A binder for this site on a helix-turn-helix protein from Bacteroidales faces a surface of mixed chemistry. Nonpolar side chains lie among polar and charged ones, across both helices and loops, and covering the former must be balanced against the cost of stripping water from the latter. All structures and outcomes here come from prediction rather than measurement, and real binding may differ.

The target, possibly one domain of the full protein: MVDLSKIEVLAREKGIQLGVLAERAGISYQALNKLIRNNSTKIETLVSIAETLDVSPSIFFDNTSNETSQIINYLKERDDKIEELIRENERLKVQIEQGEKSVAPGEDAACADVS

The starting design, a helical minibinder of 82 residues: SFEEAEEEVERRVERILEEAEASGGISREELERKINSAIISVFLLYLLREGETINEEGAERLMSRLRRVVLRVIERFRRRSQ

In silico complex, binder last:
């Protein structure tokens, strides 16, 4: 999934006006607004926008979807090998701290909601 | 081609799992992060090489194919534990 509305959010957070962002990215202001509204762009344009905003282009893609987490959870529940890899690492690090955790379904690894 | 992207995801995920095994394990969060990063990196490289326009529908369809590759690789890795 791709979300180009984040361009507006990131520009505001960084104090960059959209007109300035468009100019630095090599497109018109109207072209920038169109790609945001249509949620569609050439990847080269997106890369230029990301560089201007000083962020990774990957920030616009939501690949931390439930699907990947569910695949890992599903296999962990059925596959001792994957669970073993995860537990052993946690056990070694936890000897300094605590909390051996088999993670329940992982939607909470979902973003800490920070406003 | 997108098949090349699928093969690259396969190679990267296999390497992630093999390195985790050799290192004595990996946290769940780091495993998820590495796999997600591999998918996104390979997908972005594919788009750049093909000069494609991205939109929500096309990105979701192609990303779904890459996630199925991940499932296949993890299943194969599980079987090796025999």

The starting design has no reliably predicted position on the target. It serves as the first lead, and each round makes its replacements in the current lead.

## Round 1: E32→R/N55→M

With E32→R in the binder's second helix and N55→M in the loop that follows, the modelled interaction gets weaker. One replacement reverses a charge and the other exchanges an amide for a nonpolar chain. Neither design can be placed with confidence, so contacts cannot explain the loss, and the starting design stays.

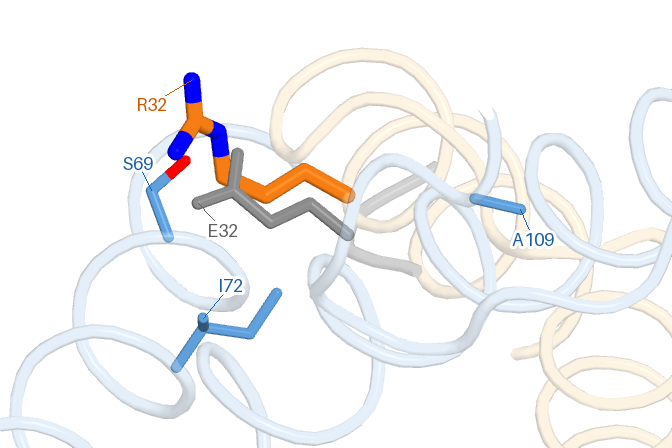
Binder E32→R with target S69 and I72, the old side chain in gray, the new one in orange and target residues in blue. Only one of the repeated predictions is pictured each time, with dashes for its possible hydrogen bonds; the discussion ignores those that don't recur across predictions.

## Round 2: R78→W

R78→W, near the end of the binder's third helix, leaves the modelled interaction about the same. A large aromatic ring takes the place of a positive charge, but the binder's position remains uncertain. The replacement is not kept.

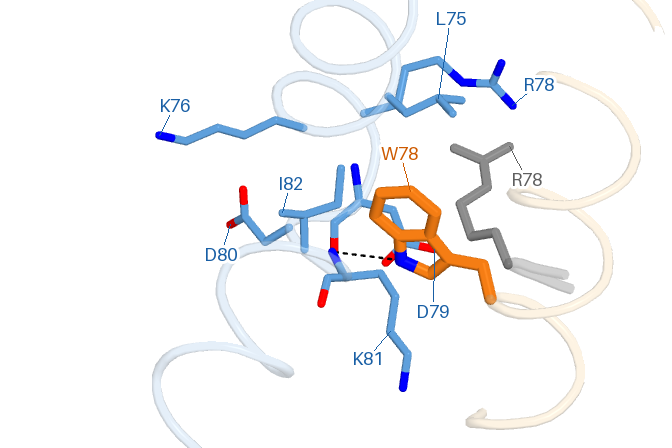
Binder R78→W with target L75, R78, D79 and I82.

## Round 3: E75→K

After E75→K, also in the third helix, the modelled interface is essentially unchanged. The binder docks convincingly with neither charge, so the result says little about which one suits this position. Glutamate stays.

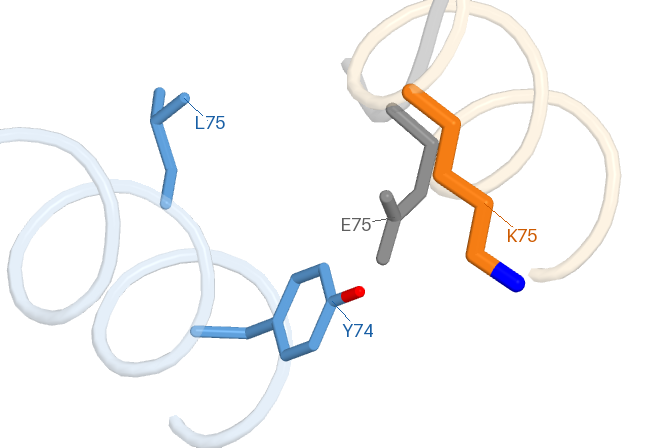
Binder E75→K with target Y74 and L75.

## Round 4: I39→V/E52→R

I39→V in the second helix is paired with E52→R in the loop, and the modelled interface deteriorates. The first trims a nonpolar side chain by one carbon and the second turns a negative charge positive. There are no dependable contacts to show which matters, and both are dropped.

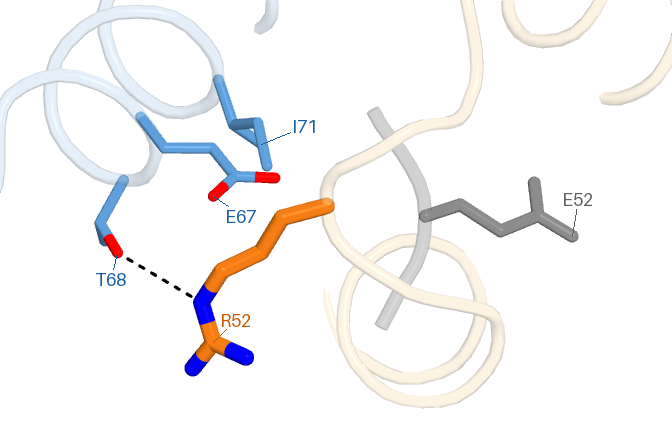
Binder E52→R with target E67, T68 and I71, the old binder laid onto the new pose.

## Round 5: I26→E/N36→S

I26→E, in the loop before the second helix, and N36→S, within that helix, make the modelled interaction weaker. A nonpolar residue becomes an acid, and an amide becomes a shorter hydroxyl side chain. The placement is again too uncertain to reveal a cause, and the starting design remains the current lead.

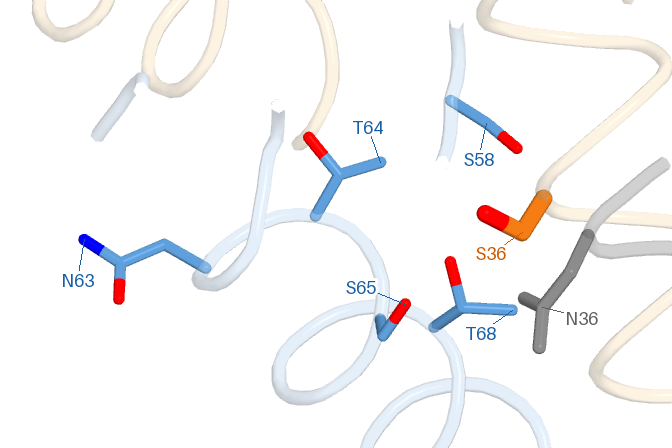
Binder N36→S with target S58, N63 and T68.

## Round 6: E52→L/R67→S

With E52→L in the loop and R67→S in the third helix, the modelled interaction gets much stronger. The binder now takes a defined position. Its L52 forms a backbone-to-backbone hydrogen bond with target I43, and its S67 forms a hydrogen bond with target N63.

A backbone bond does not require leucine, so any benefit of that side chain is probably indirect, perhaps through the shape of the loop. Serine may suit its site by offering a short, neutral partner to an amide. The two contributions cannot be separated here, and both replacements enter the current lead.

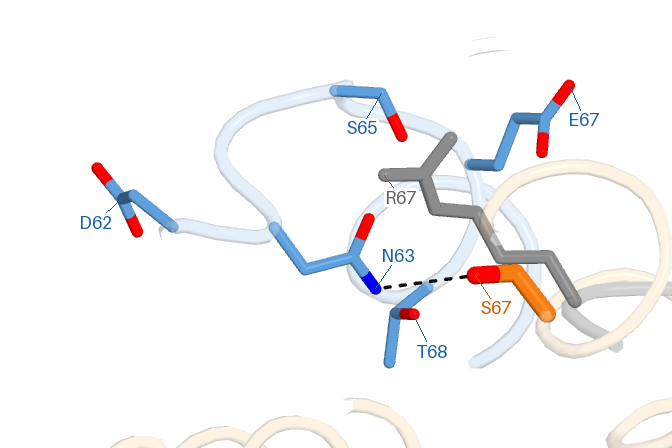
Binder R67→S with target N63, S65 and E67.

## Round 7: I40→Q

The single replacement I40→Q, in the second helix, makes the modelled interface deteriorate sharply. Binder I40 rests against target S58, F61 and D62, whereas with glutamine the binder loses its defined position. Since the two side chains are similar in size, the likely fault is polarity: an amide is costly to bury and makes a poorer cover for the target's phenyl ring. Isoleucine is retained.

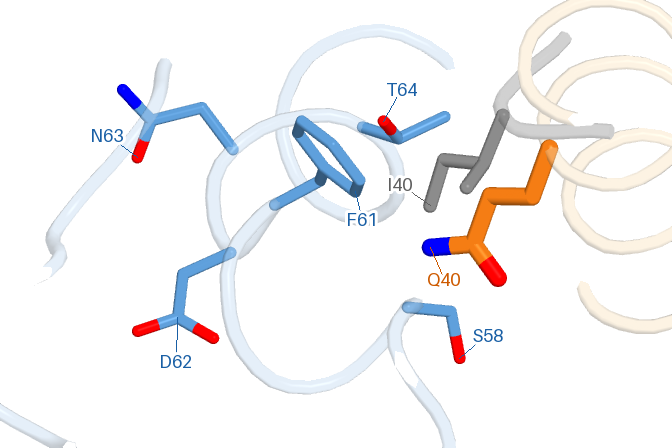
Binder I40→Q with target S58, F61 and D62.

## Round 8: A59→Q/S64→A

A59→Q/S64→A, both in the third helix, gives a much weaker modelled interaction. In the current lead, binder A59 lies against target V2 and binder S64 hydrogen-bonds to target E67. The variant cannot be placed reliably. Glutamine may crowd a space suited to a methyl group, and alanine lacks the bonding hydroxyl, so either could be responsible. Neither is kept.

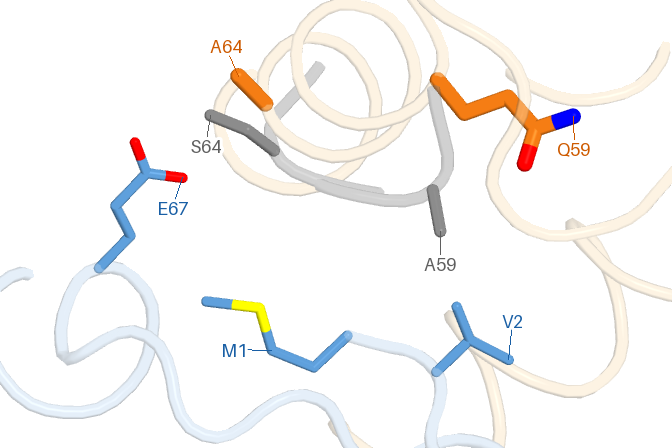
Binder A59→Q/S64→A with target M1, V2 and E67, the variant laid onto the earlier pose.

## Round 9: R28→P/L44→I

When R28→P and L44→I are made in the second helix, the modelled interface improves. Binder R28 hydrogen-bonds to target S69 and N73, while proline only grazes target I72 and K76. At binder position 44, isoleucine meets the same target residues as leucine: P57, S58 and F61. Elsewhere, binder L31 leaves target I86, binder T53 leaves target K42, and binder R78 comes close to the like charge of the target's own R78.

These contacts do not readily explain a gain. Proline may steady the start of the helix, or isoleucine may fit its patch more closely. Both are carried forward.

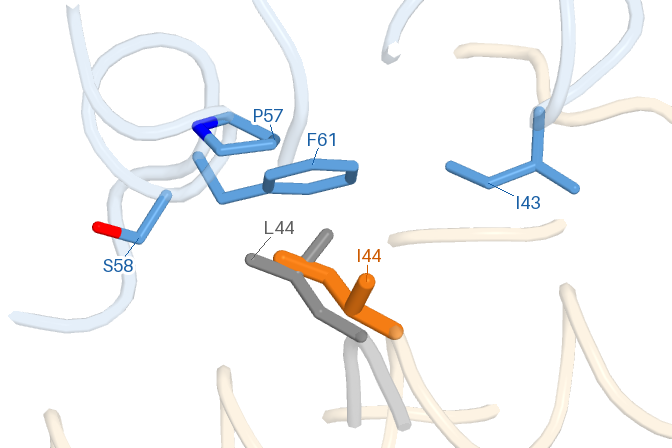
Binder L44→I with target I43, P57, S58 and F61.

## Round 10: I40→A/A59→V

Combining I40→A in the second helix with A59→V in the third makes the modelled interaction far weaker. Binder I40 now covers target S58, F61 and N63, and binder A59 touches target M1 and V2, but the variant has no trustworthy docking. Alanine would plausibly leave a gap over the aromatic ring, though the added bulk of valine may also contribute. The current lead stands.

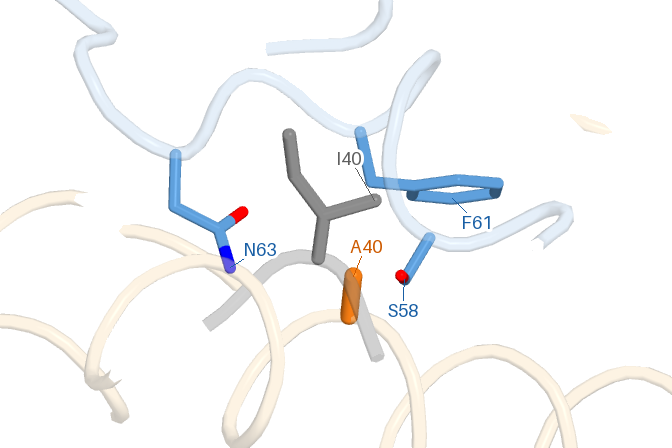
Binder I40→A with target S58, F61 and N63.

## Round 11: L52→I/A59→V

With L52→I in the loop and A59→V in the third helix, the modelled interface deteriorates greatly. The backbone hydrogen bond from binder position 52 to target I43 disappears, leaving only a glancing contact with target K42 and I43. Binder V59 keeps target M1 and V2 and adds F61, but binder M63 loses target M1.

Isoleucine branches next to the backbone and may pull the loop out of its bonding geometry. Valine remains a suspect too, since every variant with a larger residue at position 59 has fared badly. Both are discarded.

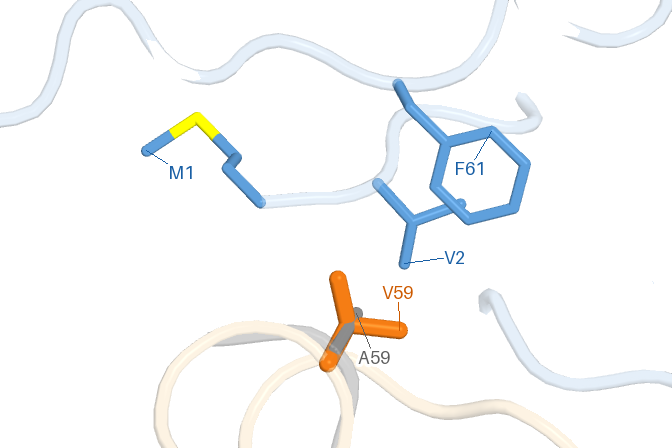
Binder A59→V with target M1, V2 and F61.

## Round 12: I40→E/E60→D

I40→E in the second helix and E60→D in the third leave the modelled interaction much weaker. The binder's placement becomes uncertain. In the current lead, binder E60 merely brushes target M1, whereas binder I40 is seated on target S58, F61 and N63. Burying a charge at position 40 is the likelier cause, given the result with glutamine alone. The pair is not adopted.

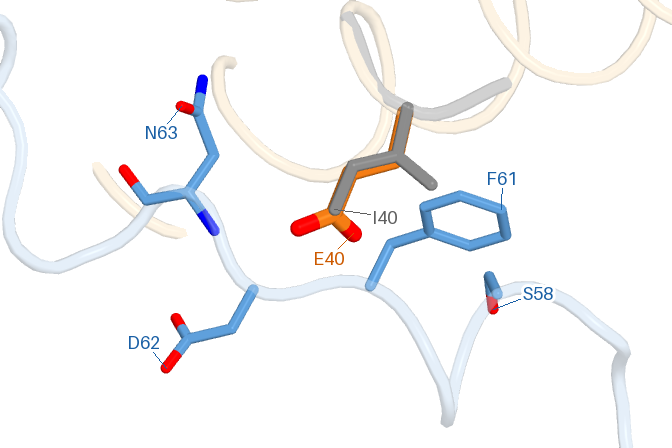
Binder I40→E with target S58, F61, D62 and N63, the variant laid onto the earlier pose.

## Round 13: E32→L/S67→R

E32→L in the second helix accompanies S67→R in the third, and the modelled interaction gets weaker. Binder position 32 moves from target S69 and I72 to T68, I71 and I72. The restored arginine still hydrogen-bonds to target N63, adds a bond to target S65 and lies against target E67. The whole binder shifts, bringing its P28 against target L75, K76 and D79 and separating the two R78 side chains.

These contacts look favorable and do not account for the loss, although the shift may spoil the fit elsewhere. They do show that arginine at position 67 is compatible with a defined pose. The current lead keeps E32 and S67.

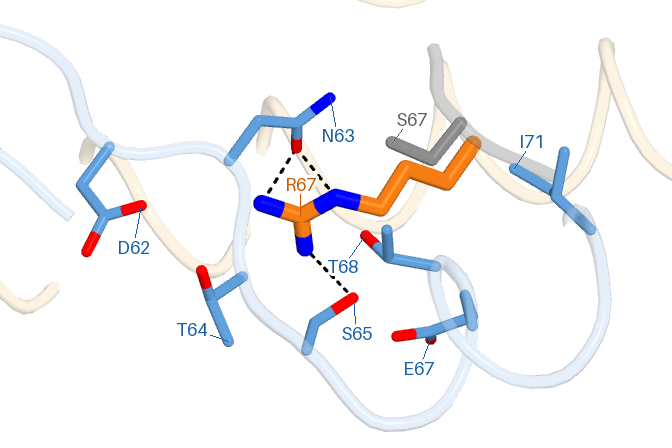
Binder S67→R with target N63, S65 and E67.

## Round 14: I44→P

Under I44→P, in the second helix, the modelled interface deteriorates severely. Binder I44 sits against target P57, S58 and F61, and no reliable arrangement survives its replacement. Proline lacks the backbone NH needed inside a helix, so it probably distorts the helix as well as removing nonpolar bulk. Position 28, which accepts proline, lies at the start of the helix, where that NH matters less. I44 stays.

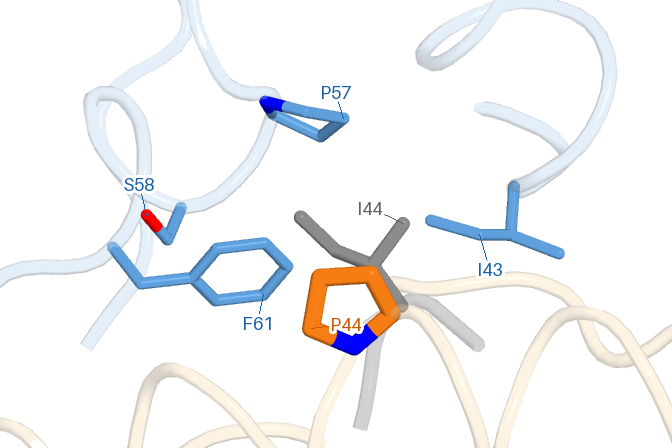
Binder I44→P with target I43, P57, S58 and F61.

## Round 15: I44→A

At the same position, I44→A makes the modelled interaction much weaker. The binder again loses its defined position. Alanine favors helices, so this result points to the side chain itself: a methyl group seems too small to cover target P57 and F61 as leucine and isoleucine do. The current lead is unchanged.

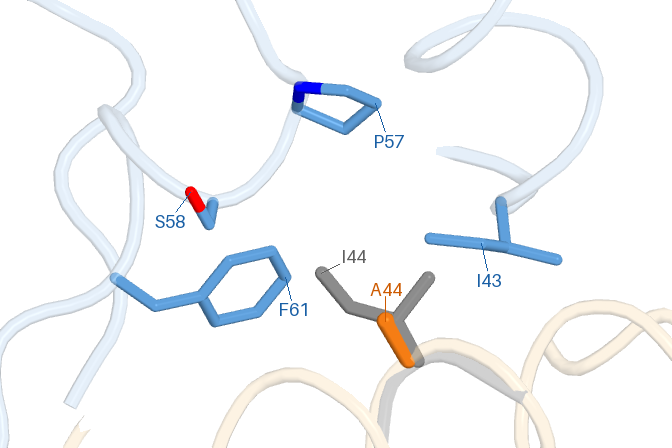
Binder I44→A with target I43, P57, S58 and F61, the variant laid onto the earlier pose.

## Round 16: L47→F/R78→K

With L47→F in the second helix and R78→K in the third, the modelled interface deteriorates markedly. In the current lead, binder L47 contacts target I43, and binder R78 forms a salt bridge with target D79 despite the nearby target R78. The variant's position is unresolved. A rigid ring may not fit where leucine does, or lysine may fail to reproduce arginine's bonding geometry. The causes cannot be separated, and both replacements are dropped.

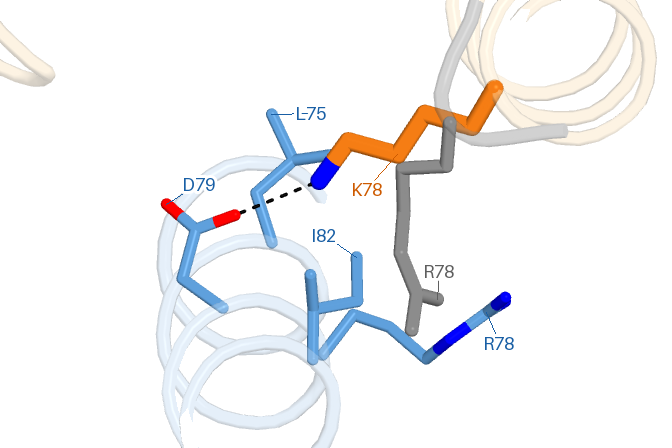
Binder R78→K with target L75, R78, D79 and I82.

## Round 17: I54→V

I54→V, in the loop between the second and third helices, makes the modelled interaction stronger. Valine preserves the backbone hydrogen bonds with target S40 and T41 and the contact with target F61, while giving up isoleucine's packing against target V2 and T41. The gain belongs to this replacement alone, and may arise because a smaller branched side chain lets the loop settle with less crowding. V54 joins the current lead.

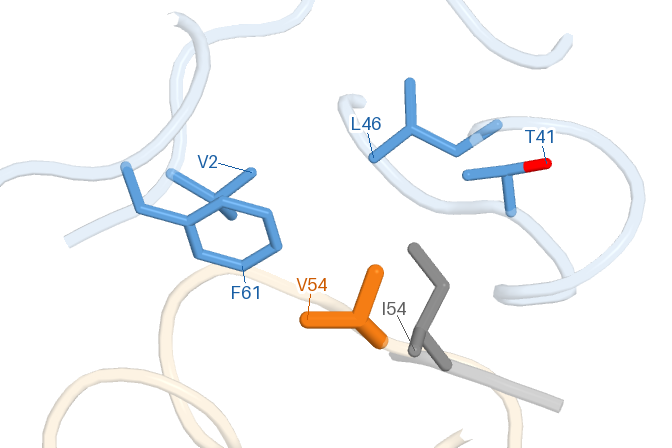
Binder I54→V with target V2, T41, L46 and F61.

## Round 18: V70→I/E75→L

After V70→I/E75→L in the third helix, the modelled interaction holds about steady. Binder V70 scarcely reaches target I71, while isoleucine rests against both T68 and I71. Binder E75 forms a salt bridge with target R78, while leucine only skims target L75 and R78. Added packing may offset the lost ion pair, or neither may matter much. The current lead is retained.

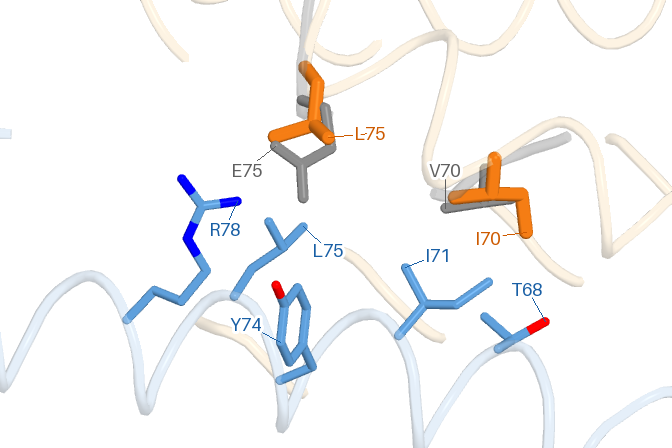
Binder V70→I/E75→L with target T68, I71, L75 and R78.

## Round 19: L48→W/E75→Q

L48→W in the second helix and E75→Q in the third produce a far weaker modelled interaction. Binder L48 fits against target I43, E44 and V47, whereas tryptophan misses V47. Glutamine loses the salt bridge with target R78 and finds no lasting partner. The binder shifts: its E21, T53 and V54 gain contacts with target L85, K42 and V2 respectively, and its M63 leaves target N63.

Since round 18 loses the same salt bridge without net harm, the bulky tryptophan is the more probable cause, though it is not tested alone. Neither replacement is kept.

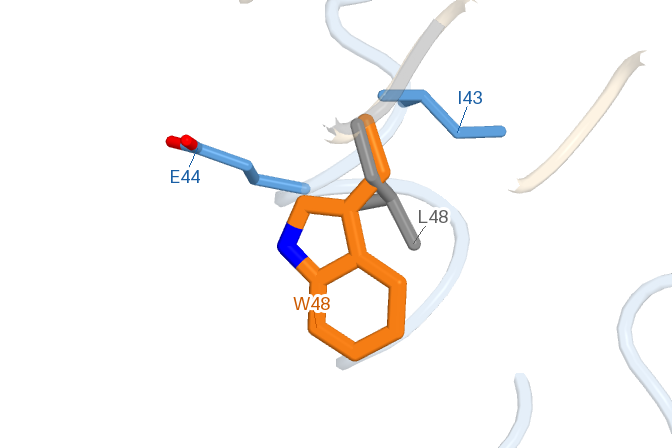
Binder L48→W with target I43 and E44, the old binder laid onto the new pose.

## The resulting design

The best design is that of round 17, which carries R28→P/L44→I/E52→L/I54→V/R67→S. Its modelled interaction is much stronger than that of the starting design, and its interface is predicted with confidence.

Its sequence: SFEEAEEEVERRVERILEEAEASGGISPEELERKINSAIISVFILYLLREGLTVNEEGAERLMSRLSRVVLRVIERFRRRSQ

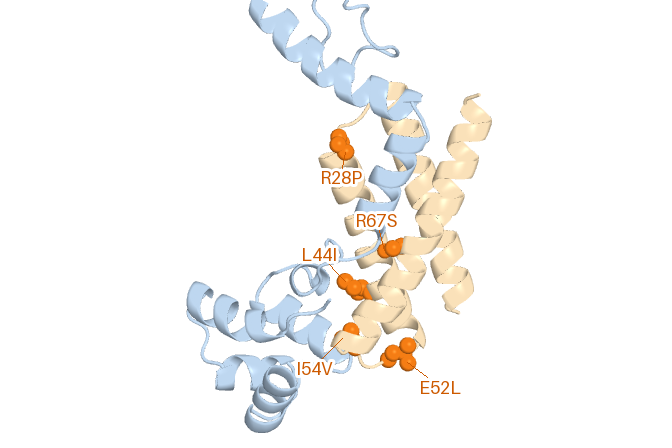
The whole final complex, with the target in pale blue, the binder in pale orange and the side chains that differ from the start as orange spheres.

## What the target wants from a binder

The predictions favor an aliphatic face on the binder's second helix, with I40, I44, L47 and L48, joined by the ring of F43, covering target I43, V47, P57 and F61. The firmest evidence is for isoleucine at position 40 and isoleucine or leucine at 44. In the loop, they favor L52 and the compact V54, with backbone hydrogen bonds to target S40, T41 and I43.

The third helix places the small A59 against target V2, and binder L71 and I74 against target I71, Y74 and L75. Polar partners complete the modelled interface: binder N36 and S67 for target N63, binder S64 and R68 for target E67, and binder E75 and R78 for target R78 and D79 respectively. Their individual worth is less certain, and the E75 salt bridge appears replaceable.

The predictions argue against polarity at binder position 40 and against alanine or proline at 44. More tentatively, because the evidence comes from paired replacements, they disfavor aromatic bulk at 47 and 48, isoleucine at 52 and side chains larger than alanine at 59.